Designing a minibinder against a DUF721 protein

The binder covers a largely acidic surface of a DUF721 domain-containing protein from Thermodesulfobacteriota, where helices lie beside a strand. The binder itself is a helical protein of 91 residues that meets this surface mainly with its fourth and fifth helices.

Target: MKTFRSAKDLRLFLKRFFRERLPGLPADFRLEVEVYSYRPPRAALRLPVHSEGNPARAHQVDRLVAELEREGLELEVFYLDDEAEALS

Starting binder: MDVAELIRELGPSEALRRLADFVERNRSEANEKLYEKARRKLERARELGPGTLAARVQVRKAKRYLRRAFGDNRRAQEHLRRAFRDYVEAN

This is the structural model for those sequences.
Amino acid sequence: MKTFRSAKDLRLFLKRFFRERLPGLPADFRLEVEVYSYRPPRAALRLPVHSEGNPARAHQVDRLVAELEREGLELEVFYLDDEAEALS
Amino acid sequence: MDVAELIRELGPSEALRRLADFVERNRSEANEKLYEKARRKLERARELGPGTLAARVQVRKAKRYLRRAFGDNRRAQEHLRRAFRDYVEAN
Repeated sequence: MKTFRSAKDLRLFLKRFFRERLPGLPADFRLEVEVYSYRPPRAALRLPVHSEGNPARAHQVDRLVAELEREGLELEVFYLDDEAEALS
Repeated sequence: MDVAELIRELGPSEALRRLADFVERNRSEANEKLYEKARRKLERARELGPGTLAARVQVRKAKRYLRRAFGDNRRAQEHLRRAFRDYVEAN
């Protein structure tokens, strides 16, 4: 079970974790992390890309989320196409 | 096809089976519009071809709609988390 000392601690962990493990990102990659809670660890990840534009990357993100959920994190991932569907 | 039937087609895992059973038994508690959106994404995944990466994106979207459809139902959220994790790891 992974634990965190603050919302900032969780946010920095998530940014580093995904940056180190996602290939093919733009040089100016900007994973946005919204922490809902750090005990228990719950957060939203916002990726500034369309999930349908790169299904392989979306799958890799899902695998990484699954890995972290086994360690006790609750994560939700949003892409730009998710934002469009929310407005409809 | 209904959501439970579509979930059973995603794979043979016990977590998928349990999610399908949960959805079937608790259908009336789900937000109707969000439930229908999830069903449409699962149908789209079938159309794209089971096992394709494009289909997996649609399954992810269906999971998101189902999470919203059942709201704060913690049992639903746990079933969805376990089932989607199994789906992702099997593919």

All structures and outcomes here are computed rather than measured, with each effect judged by comparing modelled interfaces. Each round mutates the reference, the best binder so far, beginning with the starting design.

Round 1. Binder V57 rests against target S51, E52 and P55, while binder R74 forms a salt bridge with target E74. What does V57Q+R74Y do?

Prediction: The variant underperforms badly in silico and cannot be reliably placed on the target. Crowding at position 57 or the lost charge pair could be responsible.

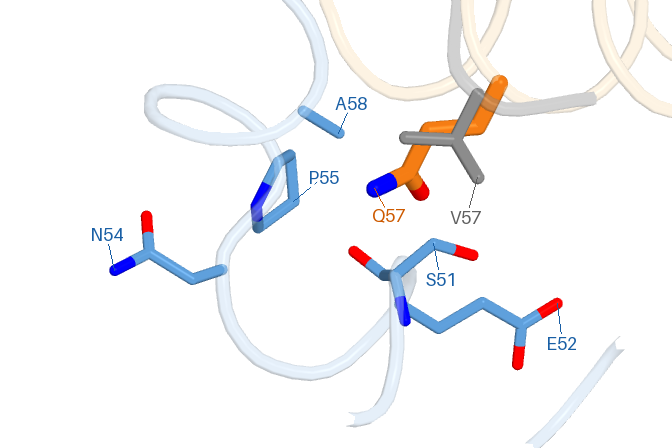
V57Q overlaid on the reference pose near target S51, E52 and P55, with the old side chain gray, the new one orange and target residues blue. In every panel, a dashed line is a polar contact in that particular model; the description keeps to bonds found in a majority of the models.

Round 2. Binder V88 lies against target D62 and R63. How does V88E fare?

Prediction: Predicted affinity is much lower, and the binding geometry is uncertain. Glutamate could pair with R63, but repulsion from D62 and the loss of a compact nonpolar contact probably matter more.

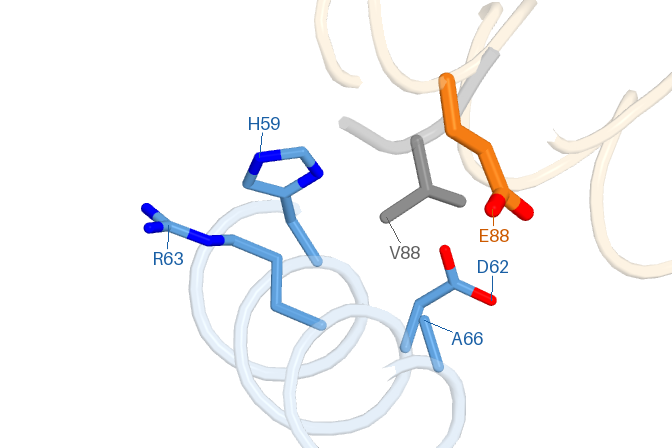
V88E beside target H59, D62, R63 and A66.

Round 3. Binder K61 pairs with target E52, D81 and E85. Binder R85 touches target A66 and the similarly charged R70. What follows from K61N+R85F?

Prediction: This design is predicted to bind far more weakly, with no dependable pose. Removing lysine from an acidic cluster is a plausible cause, although phenylalanine may contribute.

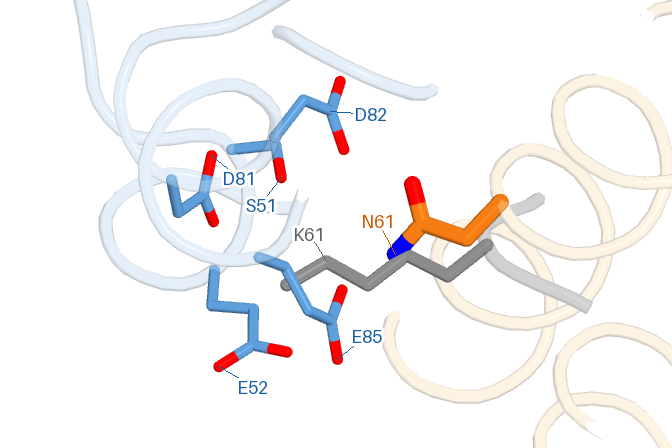
K61N among target E52, D81 and E85.

Round 4. Binder L53 covers target P55, A56 and H59, and binder V88 meets target D62 and R63. How does L53D+V88L compare?

Prediction: It greatly underperforms the reference in silico, and its placement is unclear. Aspartate likely suits the mostly nonpolar patch poorly, but its effect cannot be separated from that of the larger leucine.

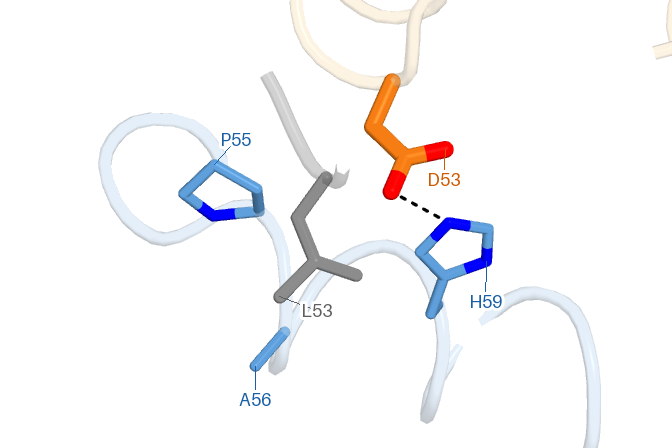
L53D next to target P55, A56 and H59.

Round 5. Binder Y65 makes a hydrogen bond to target E85. What happens with Y65R?

Prediction: Computed affinity falls sharply, and no trustworthy complex emerges. Arginine might have paired with E85, so the contacts do not explain this result.

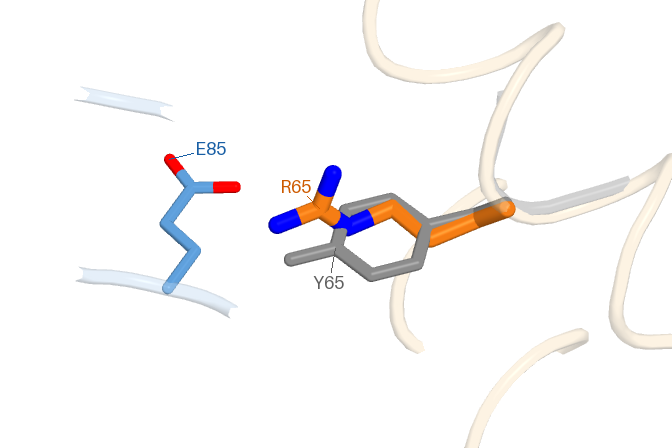
Y65R overlaid on the reference pose, with target E85.

Round 6. Binder R60 touches target D62 and Y79 and pairs with D82, while binder E89 pairs with target R70. What is the effect of R60K+E89R?

Prediction: Much weaker binding is predicted, without a settled pose. Lysine keeps the charge but lacks arginine's broad, flat tip, and the charge reversal at 89 may repel R70.

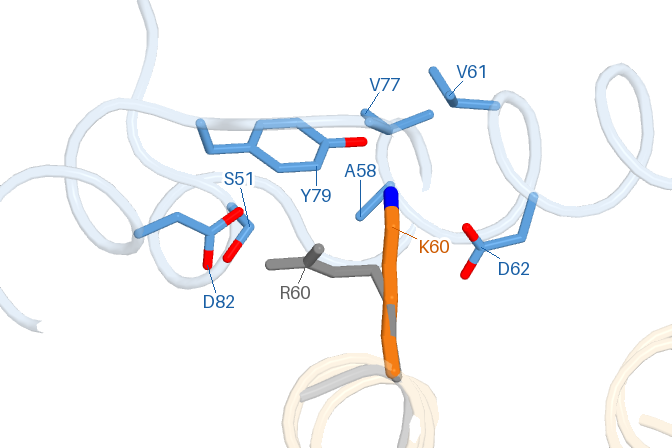
R60K overlaid on the reference pose near target D62, Y79 and D82.

Round 7. Binder R85 sits by target A66 and R70, a helical turn from where binder V88 meets target D62 and R63. What does R85Q+V88N bring?

Prediction: Predicted affinity is far lower, and the interface is unresolved. Any relief of repulsion from R70 may be outweighed by poorer packing at either position.

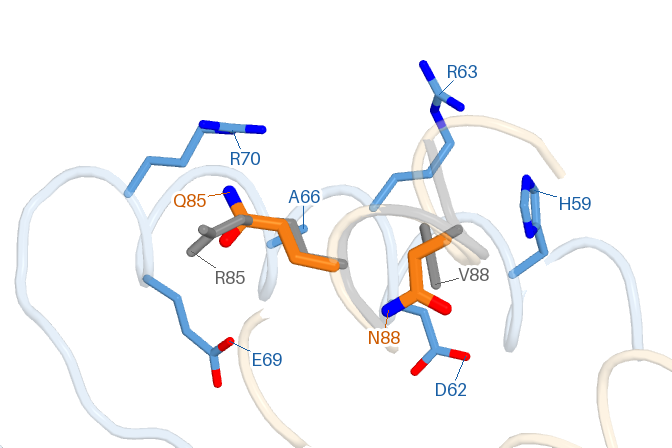
R85Q+V88N overlaid on the reference pose along target D62, R63, A66 and R70.

Round 8. Binder L53 nestles against target P55, A56 and H59. How does L53F perform?

Prediction: It underperforms by a wide margin in silico, with no reliable placement. Phenylalanine is also hydrophobic, which suggests that size and shape matter here.

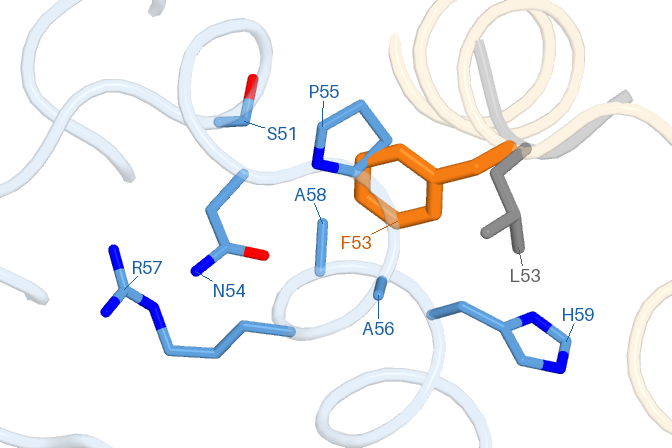
L53F overlaid on the reference pose near target P55, A56 and H59.

Round 9. Binder R74 pairs with target E74. What comes of R74L?

Prediction: The variant is predicted to bind much more weakly, and its pose is in doubt. Losing a positive charge near an acidic surface could explain this, and perhaps part of round 1.

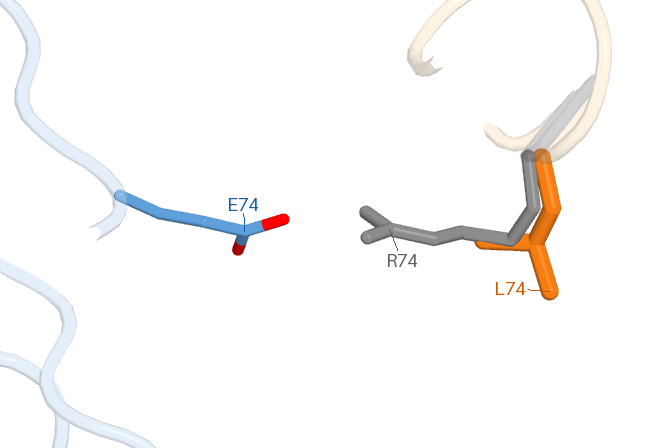
R74L overlaid on the reference pose, with target E74.

Round 10. Binder R68, on the fourth helix, has no lasting contact with the target. What does R68K do?

Prediction: Predicted affinity is higher, and R68K enters the reference. The lysine makes no consistent contact either, so the contacts leave the gain unexplained.

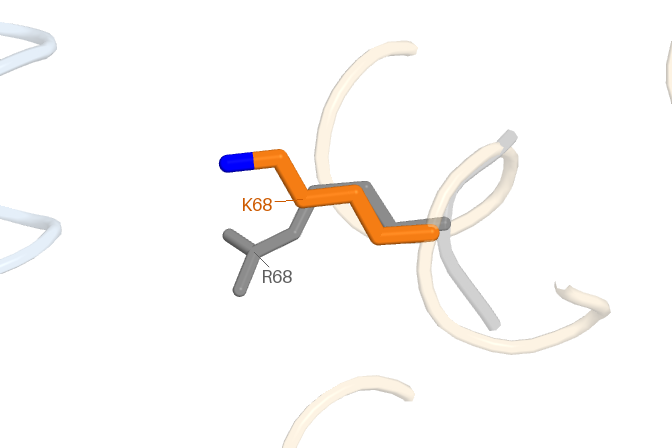
R68K, with no target residue near enough to draw.

Round 11. Binder R64 lies against target D82 and forms a salt bridge with it. How does R64A fare?

Prediction: It strongly underperforms in silico and is not kept. Alanine touches target E76 and F78, while binder V57 loses target E52 and binder R60 loses a hydrogen bond to the backbone of target V77. Removing the salt bridge appears to unsettle neighbouring contacts in this version of the binder.

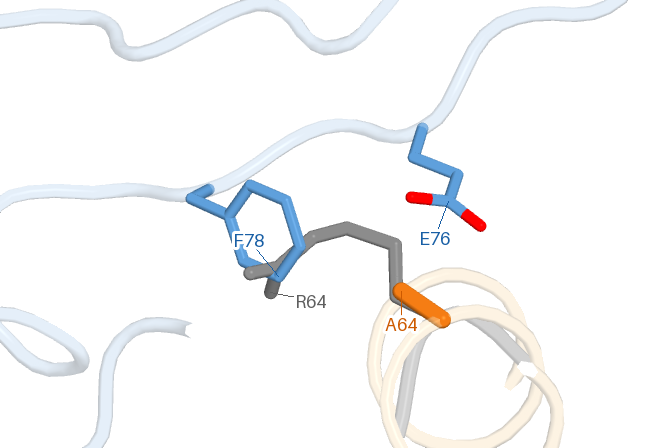
R64A near target E76 and F78, with the old binder overlaid on the new pose.

Round 12. Binder R56 touches and hydrogen-bonds to target H59, and binder Y65 hydrogen-bonds to target E85. What follows from R56H+Y65L?

Prediction: The design is predicted to bind more tightly, and both mutations join R68K in the reference. Binder H56 stays against H59 and adds packing and a hydrogen bond with target D62, whereas L65 has no persistent target partner. The D62 bond may help, but neither mutation is tested alone.

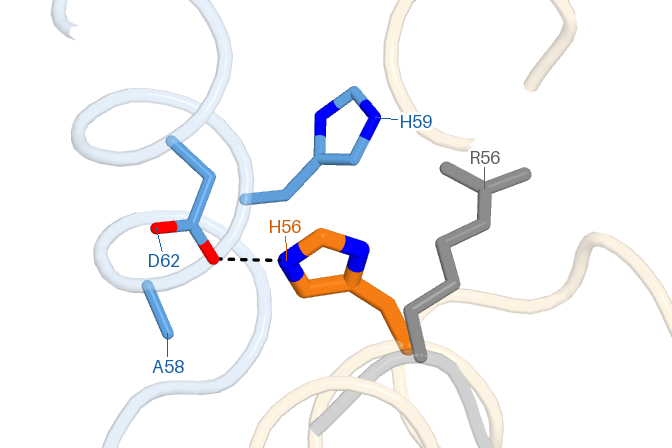
R56H beside target A58, H59 and D62.

Round 13. Binder V88 contacts target D62 and R63, with a backbone hydrogen bond to the latter. What happens with V88D?

Prediction: Modelled affinity drops steeply. The backbone bond survives, but aspartate sits close to the negative D62. Binder H56 loses its hold on D62, and binder R64 its salt bridge to target E76. Repulsion is a likely cause, as with V88E.

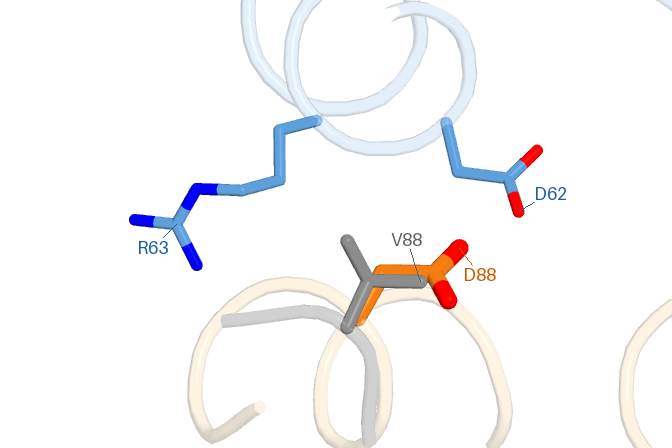
V88D next to target D62 and R63.

Round 14. Binder R60 spans target D62, Y79 and its salt-bridge partner D82. How does R60V compare?

Prediction: Far weaker binding is predicted. Valine only grazes D62. Binder R64 trades target E76 and F78 for V77, and binder K68 reaches target A86. These new contacts apparently cannot replace arginine's reach and charge.

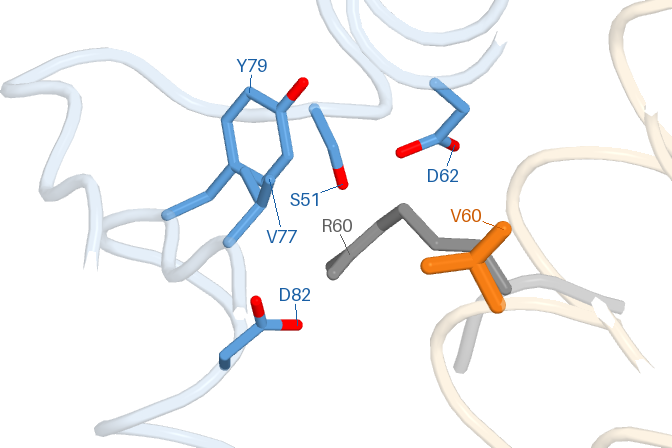
R60V among target S51, D62, Y79 and D82.

Round 15. Binder H56 engages target H59 and D62, while binder R60 meets target D62, Y79 and D82. What does H56Q+R60Y do?

Prediction: The pair underperforms severely in silico, leaving the complex ill defined. Tyrosine cannot form the D82 salt bridge, a likely cost given R60V, though glutamine may share responsibility.

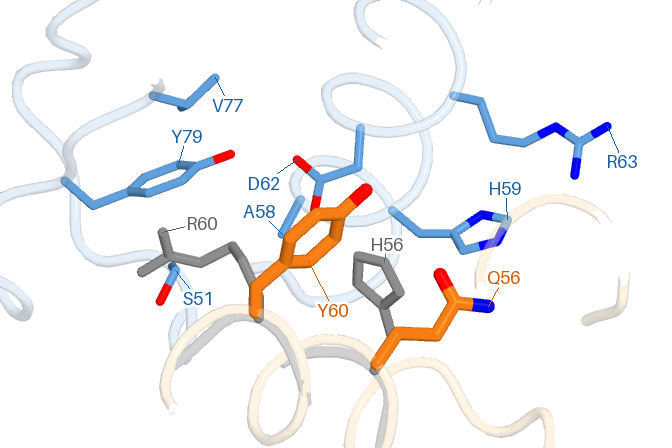
H56Q+R60Y overlaid on the reference pose near target H59, D62 and Y79.

Round 16. In the current reference, binder R64 pairs with target E76 and D82 and leans on F78. What does R64A do in this setting?

Prediction: It outperforms the reference in silico and is kept. Alanine touches D82. Binder L34 gains contact with target A86, binder K37 hydrogen-bonds to that residue's backbone, and binder R60 settles against target S51. Binder L53, R60 and R67 lose packing with target P55, D62 and E76, respectively. Only R56H+Y65L distinguishes this from round 11, so that pair may let the binder seat differently once the long arginine is gone.

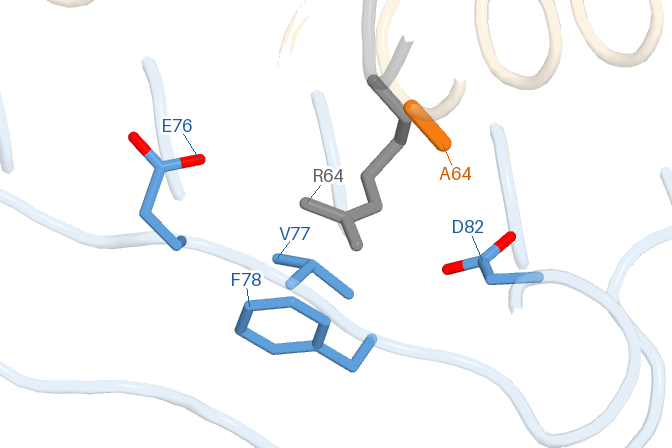
R64A near target E76, V77, F78 and D82.

The best design carries R56H+R64A+Y65L+R68K. Its interface is confidently modelled, and its predicted affinity is far higher than that of the start.

Final binder: MDVAELIRELGPSEALRRLADFVERNRSEANEKLYEKARRKLERARELGPGTLAAHVQVRKAKALLRKAFGDNRRAQEHLRRAFRDYVEAN

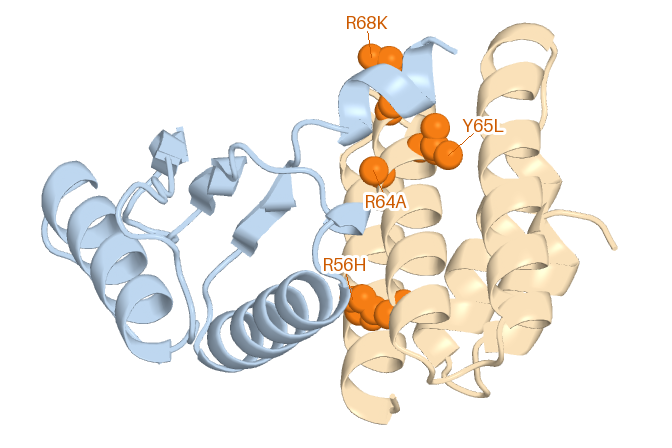
The final complex, with the target pale blue, the binder pale orange and side chains that differ from the start as orange spheres.

The predictions favor positive side chains facing the target's acidic groups. In the final model, binder R60 pairs with target D82, binder K61 with target E52, D81 and E85, and binder R67 with target E76 and D82. Arginine is also favored at binder position 74, although its salt bridge is absent from the final model.

Among these charges, the predictions favor modest nonpolar side chains: binder L53 against target A56 and H59, and binder V88 against target D62 and R63. Binder H56 and L65 are favored as a pair and lysine at 68 for unclear reasons, while alanine at 64 helps only with that pair present. The changes to avoid in the binder are an acid at 88, phenylalanine at 53, a short uncharged residue at 60 and arginine at 65, where added positive charge lowers predicted affinity despite the acidic surface.